# Mutations in a nanobody designed against primosomal replication protein N

Target, primosomal replication protein N from Gammaproteobacteria: MEENTITLSGTILEIEEPRFAPAGMPHQRFLLEHRSRQVEAGNPRIVQVKLLVEIRGELVRSAQRQVVVGQRVRVRGFLDRAGYSRSEYQDGTTGRTVLHAQMIETSP

Starting nanobody, numbered sequentially: QVQLQESGGGLVQAGGSLRLSCAVSGISVSDARTYWYRQAPGKQRELVAIIGVFGIAGYADSAKGRFTISRDNTKNTVYLQMDNLKPEDTAVYYCNADFDSVNYWGQGTQVTVSS

Computed backbone of the complex, before any changes:
Amino acid sequence: MEENTITLSGTILEIEEPRFAPAGMPHQRFLLEHRSRQVEAGNPRIVQVKLLVEIRGELVRSAQRQVVVGQRVRVRGFLDRAGYSRSEYQDGTTGRTVLHAQMIETSP
Amino acid sequence: QVQLQESGGGLVQAGGSLRLSCAVSGISVSDARTYWYRQAPGKQRELVAIIGVFGIAGYADSAKGRFTISRDNTKNTVYLQMDNLKPEDTAVYYCNADFDSVNYWGQGTQVTVSS
């Protein structure tokens, strides 16, 4: 069984206004900046990544207090490539990796 | 390889307008936070404007109300429209793209505003 469960914490840098699919399902993206110290092959390093996070459905509403620029959050979800359904209309989508959020909570 | 090329600078009378362009190759401008900076002789480089990945613009106090940053994703280019130019706007203007925490810089374009 292949697994795709990602947990990432960081600071929200930018938030797109919520948008609605033709069927009325809300969705929203934000940019999450992660910075941490890691050990890789015995060597310490500082890692830094900015990752696009997508929220869909009820989570858009239930997470709105956490989805604020500058807020530190922890996101659990799965990775996918951006833009399948929207990229058809916006030719030139980069295929950027996106974290599809299943849970968002405040992080210290 | 990622490259940024500024253009559109030049000499202009006070009160005039210029539009700077930052043509980007190697990355999509929609994936980057893009900045315009400027540096006058003997001064520190200062932020002028930012456009984020979602197209949200921000401005330094000296630019608010006079300058507009924008982006054309199909041309992979970021613009700085500068209106009501003043002699103190004279500087070399640089674009900077922050993509995946790596910063890329153009070589700059000179703007000279005469009184």

All structures and binding effects here were computed predictions, not measurements.

## I to F at position 56

Binder I56 in CDR2, which only grazed target I15, became phenylalanine. This mutation was expected to reduce affinity sharply. No reliable binding pose emerged, and the slight original contact did not explain so large a loss.

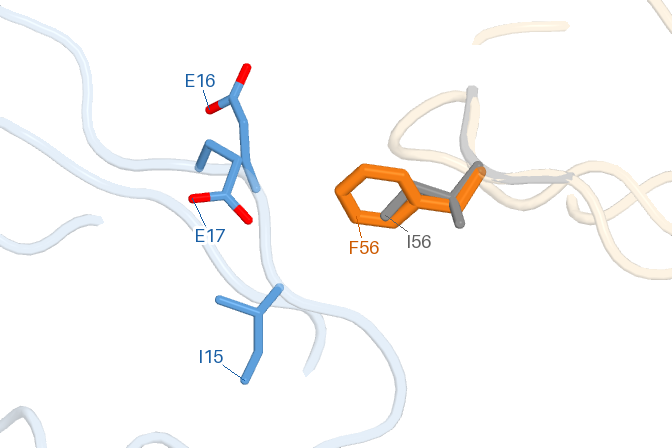
I (gray) to F (orange) at position 56, overlaid on the earlier pose, with target I15, E16 and E17 in blue. Each close-up shows one of several predicted models, with close polar atoms joined by dashes; some don't hold up in repeat predictions, and the text doesn't count them.

## S to L at position 28, S to D at 30, F to L at 54

In the binder, S28 had no stable partner and S30 brushed target R96. F54 lay against target E14, I15, E16, R29, F30 and L52, and its backbone hydrogen-bonded to E14. Mutating all three was predicted to impair binding severely. The complex became uncertain, possibly through loss of the ring, although the effects were not separated.

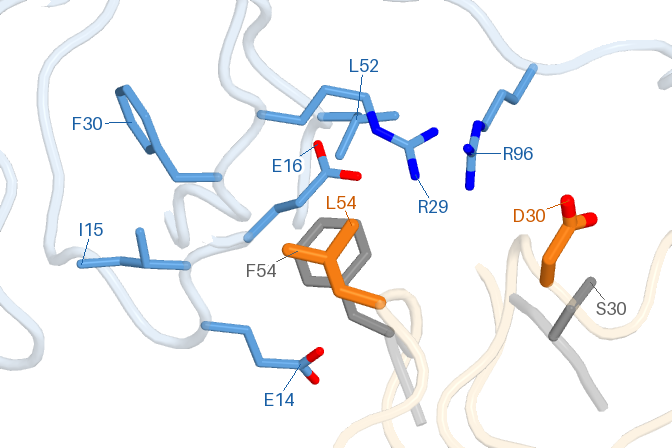
F to L at position 54 and S to D at 30, with target E14, F30, L52 and R96.

## F to G at position 54

Glycine removed the binder side chain that reached from target E14 to L52. By the model, the variant was far less likely to bind. It found no convincing placement, suggesting that a backbone hydrogen bond could not stand in for the ring's packing.

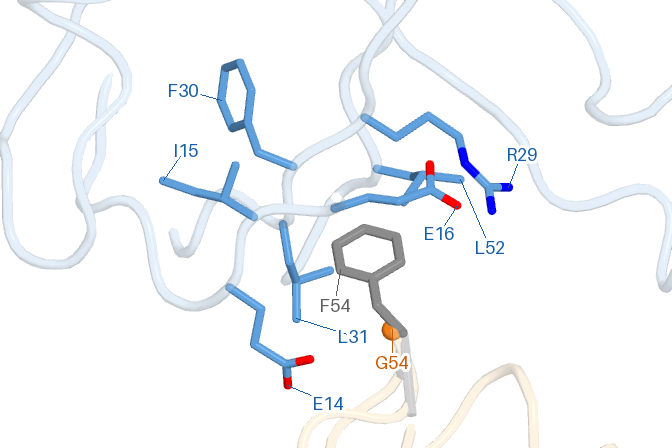
F to G at position 54, overlaid on the earlier pose near target I15, R29, F30 and L52.

## G to D at position 52

Aspartate replaced binder G52, a CDR2 residue in marginal contact with target E14. The change was expected to hurt greatly. No dependable pose remained, perhaps because the added side chain crowded E14 and repelled its negative charge.

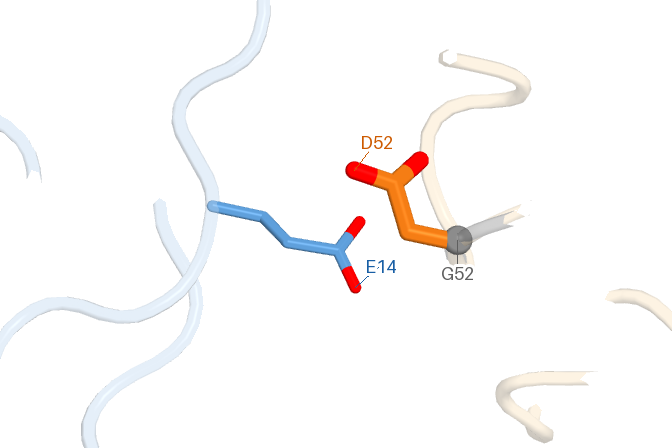
G to D at position 52, beside target E14.

## V to Y at position 53, F to T at 54, S to G at 101

Binder V53 rested on target L31 and, like the broadly packed F54, hydrogen-bonded to target E14 through its backbone. S101 in CDR3 touched target Q48. Together, their mutations were expected to reduce affinity substantially. The interface was unresolved, and removal of the F54 ring was one plausible contributor.

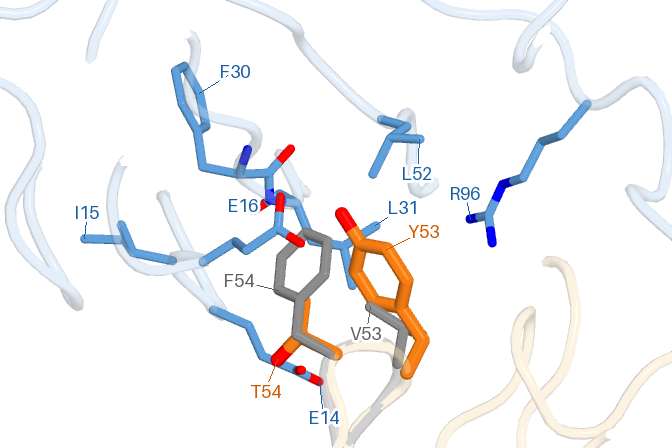
F to T at position 54 and V to Y at 53, overlaid on the earlier pose near target E14, F30 and L31.

## V to N at position 53

Asparagine put a polar amide where binder V53 had met target L31. The model made this variant much less likely to bind. Its contacts could not be assigned, but an amide probably suited the neighboring leucine less well than a hydrocarbon did.

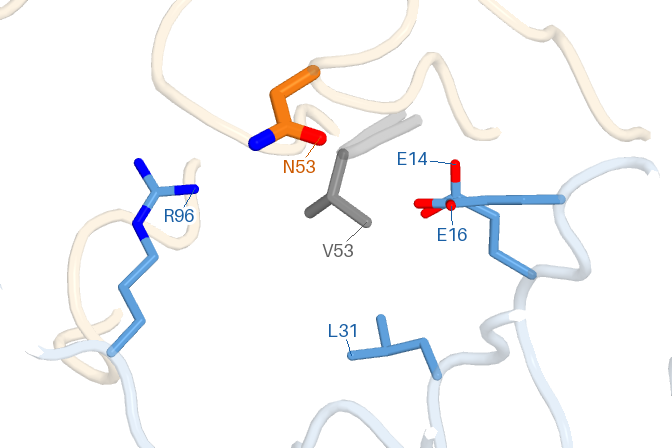
V to N at position 53, with target E14, E16, L31 and R96.

## G to F at position 52

Binder G52, at the edge of target E14, received an aromatic ring. Binding was predicted to be strongly impaired, and no clear pose formed. Since acidic and aromatic replacements fared alike, the loop may have needed glycine's small size or backbone freedom.

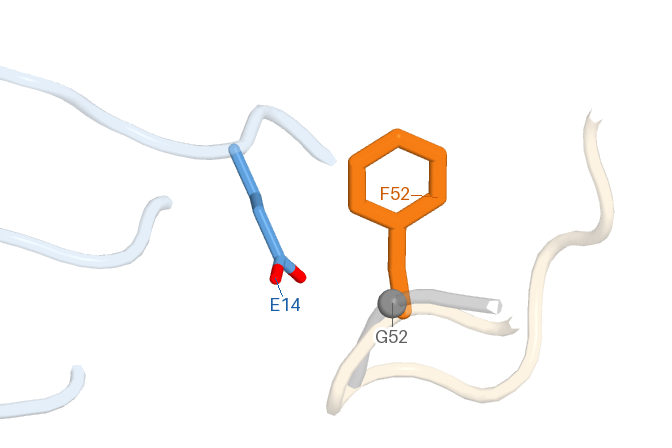
G to F at position 52, beside target E14.

## F to Y at position 54

Tyrosine added a hydroxyl to the binder ring seated among target I15, R29, F30 and L52. This was expected to hurt badly. The nanobody had no well-defined position, suggesting that the site lacked room or a polar partner for the hydroxyl.

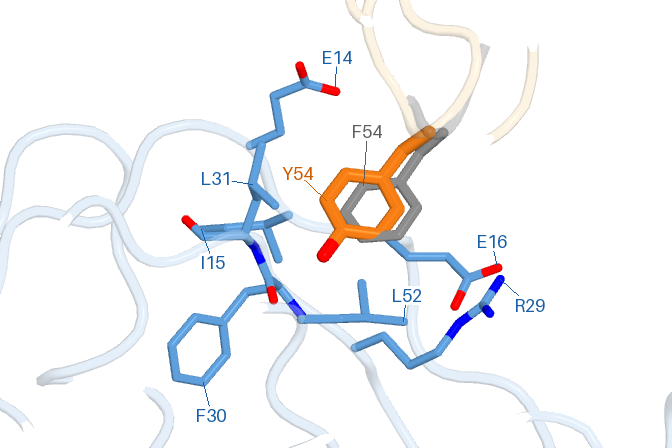
F to Y at position 54, overlaid on the earlier pose near target I15, R29, F30 and L52.

## V to T at position 53

Threonine swapped a hydroxyl for one methyl of binder V53, next to target L31. The swap was expected to reduce affinity markedly and left no trustworthy pose. With shape nearly preserved, polarity was the likelier cause. The starting sequence remained the working design.

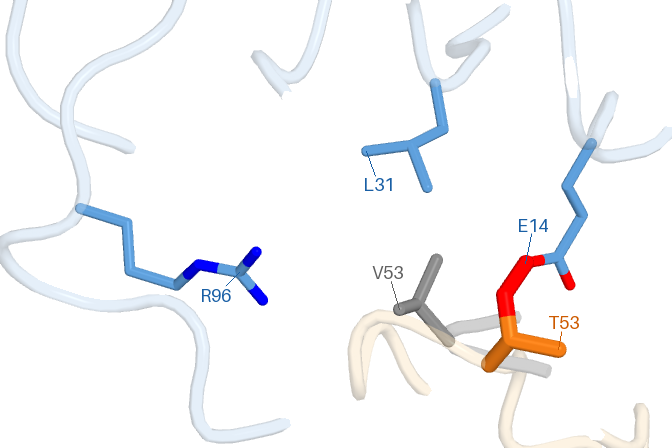
V to T at position 53, with target E14, L31 and R96.

## D to E at position 98

Binder D98 in CDR3, salt-bridged to target K50, was lengthened by one methylene. The mutation was predicted to improve binding and entered the working design. E98 kept the salt bridge and also packed against K50, probably owing to its longer reach. The pose shifted, bringing target T94 into hydrogen bonding with the backbone of binder G26 and into contact with binder F99.

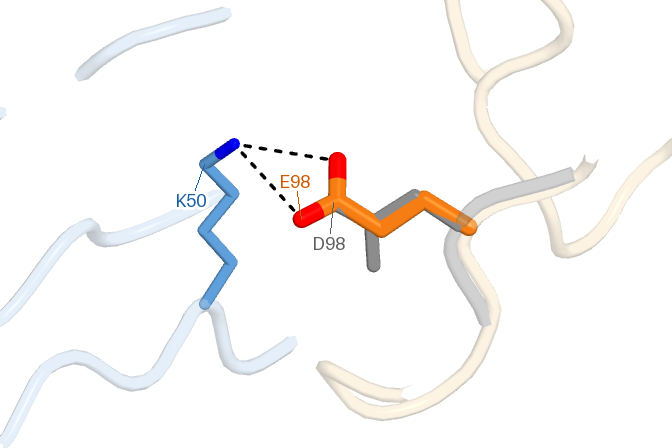
D to E at position 98 beside target K50, with the earlier binder overlaid on the new pose.

## V to L at position 53, with E98

Leucine replaced binder V53, whose steady contact was now its backbone hydrogen bond to target E14. According to the model, binding became far less likely. The pose was uncertain, and the earlier contact offered no clear reason why leucine fared poorly in this background.

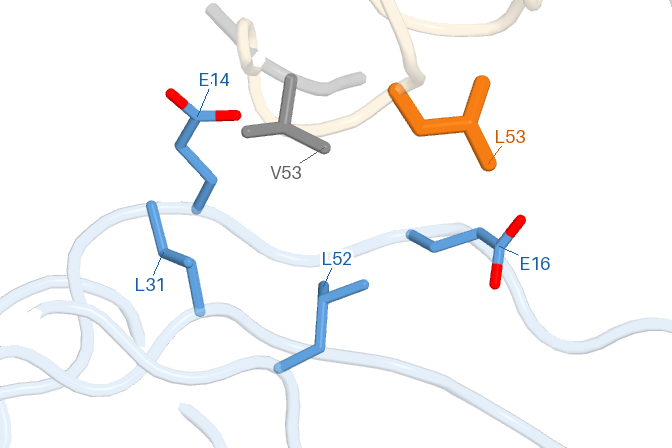
V to L at position 53, with target E14, E16, L31 and L52.

## G to D at position 26, I to D at 27, S to Q at 101

The backbone of binder G26 hydrogen-bonded to target T94, and I27 skimmed target T93. Binder S101 lay against target V49 and hydrogen-bonded to the backbone of target K50. Replacing all three was expected to hurt considerably. No credible complex resulted, and disruption of either CDR1 or CDR3 could have been responsible.

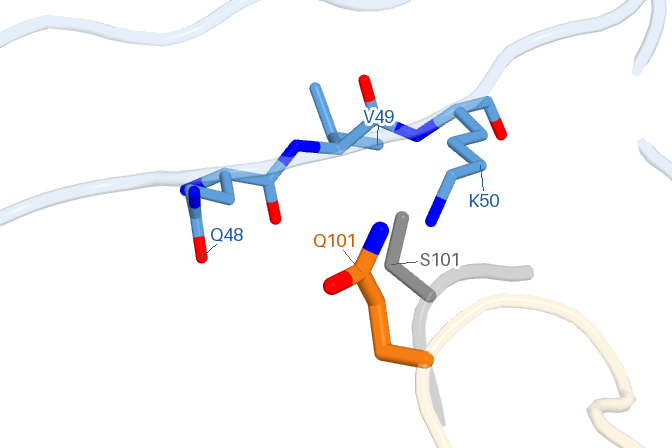
S to Q at position 101, with target Q48, V49 and K50.

## D to E at position 31

Glutamate replaced binder D31 in CDR1, which leaned on target R96. This was expected to enhance affinity, and the mutation was carried forward. E31 retained the packing and added a hydrogen bond from its backbone to R96, while binder G26 lost part of its hydrogen bonding to target T94. The longer side chain may have let the loop settle more favorably against the arginine.

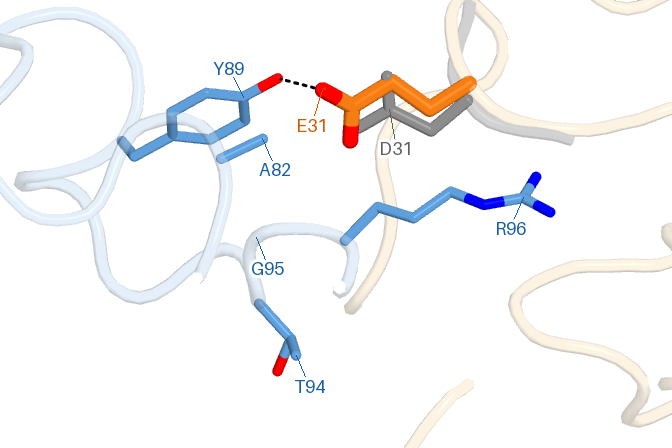
D to E at position 31, with target A82, Y89, T94 and R96.

## V to L at position 53, with E31 and E98

Binder V53, still bonded through its backbone to target E14, became leucine in the updated working design. The mutation was again predicted to impair binding severely. Without a reliable pose, the cause remained unclear.

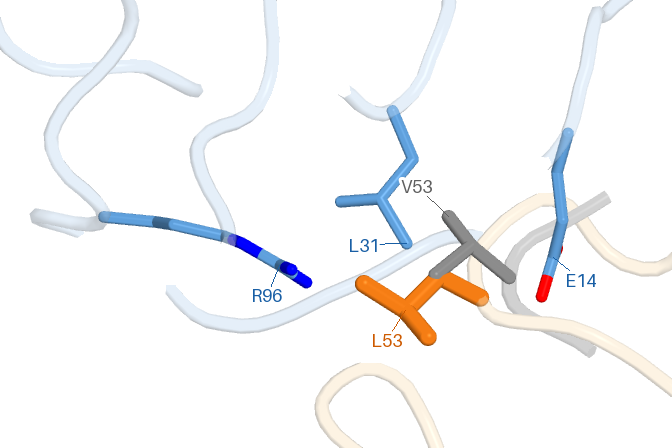
V to L at position 53, with target E14, L31 and R96.

## S to F at position 101

Phenylalanine replaced binder S101, which touched target V49 and hydrogen-bonded to the backbone of target K50. The variant was much less likely to bind, by the model. Its placement was unresolved, plausibly because the ring added bulk and could not supply serine's hydrogen bond.

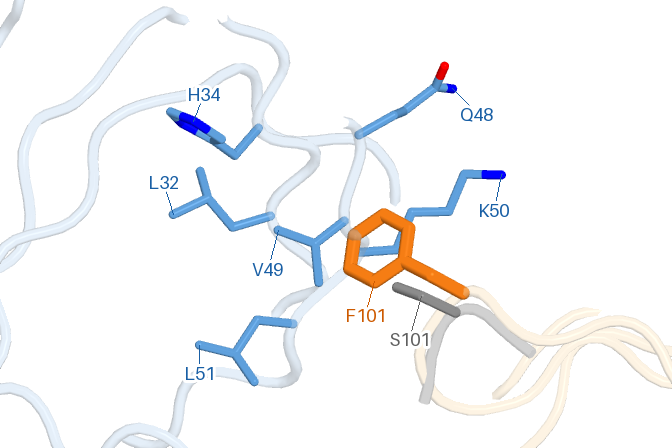
S to F at position 101, overlaid on the earlier pose near target Q48, V49 and K50.

## S to T at position 28, E to D at 31, F to Y at 99

Binder S28 lightly touched target Y89 and T93. Binder E31 and F99 both pressed against target R96, with E31 also bonding to it through the backbone. The combination was expected to reduce affinity greatly and gave no firm pose. Reversing the earlier gain at position 31 may have contributed, but the other mutations were not tested alone.

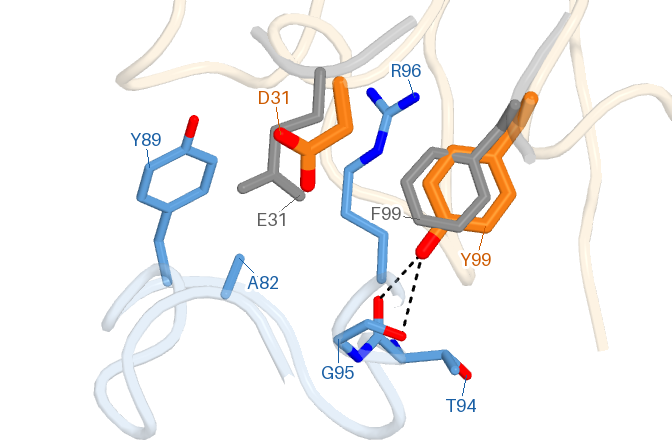
E to D at position 31 and F to Y at 99, with target T94, G95 and R96.

## E to Q at position 98

Glutamine neutralized binder E98, which packed against target K50 and formed a salt bridge with it. This was expected to hurt severely. No dependable interface was modelled. Because the side chain kept its length, the result pointed to a need for negative charge.

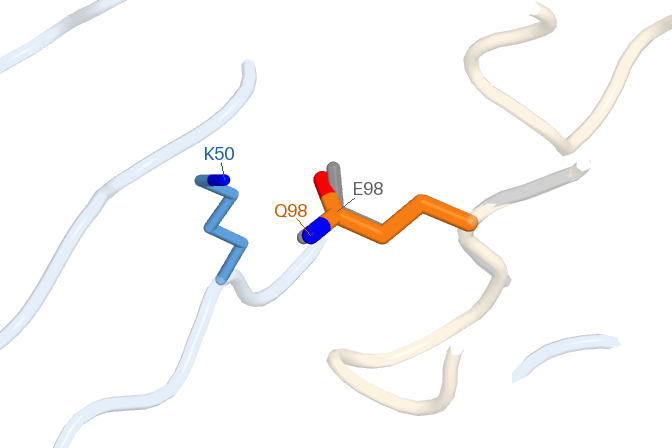
E to Q at position 98, overlaid on the earlier pose beside target K50.

## E to F at position 31, V to L at 53, A to L at 57

Binder E31 contacted target R96, V53 bonded through its backbone to target E14, and A57 had no lasting partner. Together, the mutations were predicted to improve binding, and all were kept.

F31 preserved the packing and backbone hydrogen bond with R96 while also reaching target L52, A82 and G83. L53 kept the bond to E14, L57 made no steady contact, and binder R33 lost its packing against target L31. The ring's wider nonpolar coverage was a plausible source of the gain, although no variant isolated it. The contacts did not explain why L53 was tolerated here.

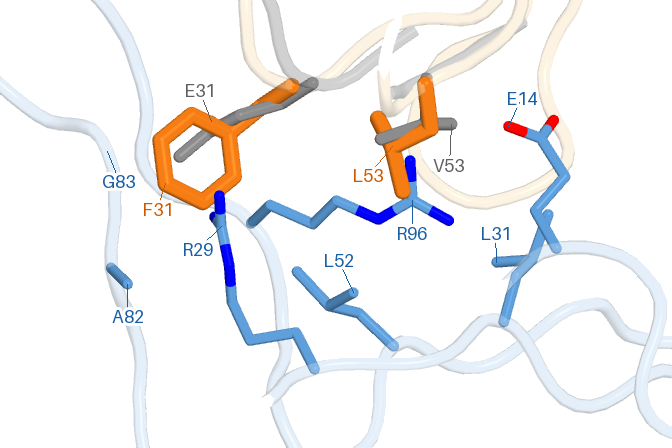
E to F at position 31 and V to L at 53, with target E14, L52, A82, G83 and R96.

## The design with F31, L53, L57 and E98

The best design carried D to F at position 31, V to L at 53, A to L at 57 and D to E at 98. By the model, it was far more likely to bind than the starting nanobody, and its interface was confidently placed.

Final sequence: QVQLQESGGGLVQAGGSLRLSCAVSGISVSFARTYWYRQAPGKQRELVAIIGLFGILGYADSAKGRFTISRDNTKNTVYLQMDNLKPEDTAVYYCNAEFDSVNYWGQGTQVTVSS

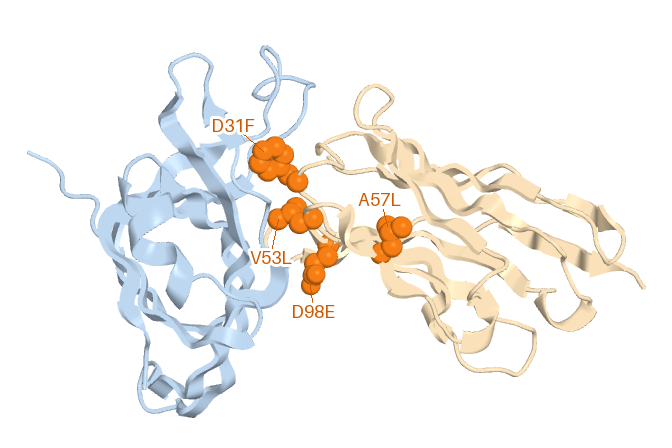
The final complex, with the target pale blue, the binder pale orange and side chains differing from the start as orange spheres.

The predictions favored phenylalanine at binder position 54, against target E14 to E16, R29, F30 and L52, and an acid at 98, preferably glutamate, facing target K50. At 31, beside target R96, glutamate was preferred to aspartate, and phenylalanine did best when accompanied by L53 and L57. Small residues suited positions 52 (glycine) and 101 (serine, bonded to the target K50 backbone).

In the final model, target E14 held the binder backbone at 53 and 54 and formed a salt bridge with binder R33, despite that arginine's closeness to target K50. Binder G26 bonded to the target T94 backbone, F99 covered target T94 to R96, and D100 paired with target R96 and hydrogen-bonded to T97. Binder positions 26, 33, 99 and 100 were never varied alone.

The predictions disfavored shrinking or hydroxylating the binder's F54, adding a side chain at 52, placing polar residues at 53, neutralizing 98, and introducing phenylalanine at 56 or 101. Leucine at 53 was unfavorable alone and was tolerated only alongside F31 and L57.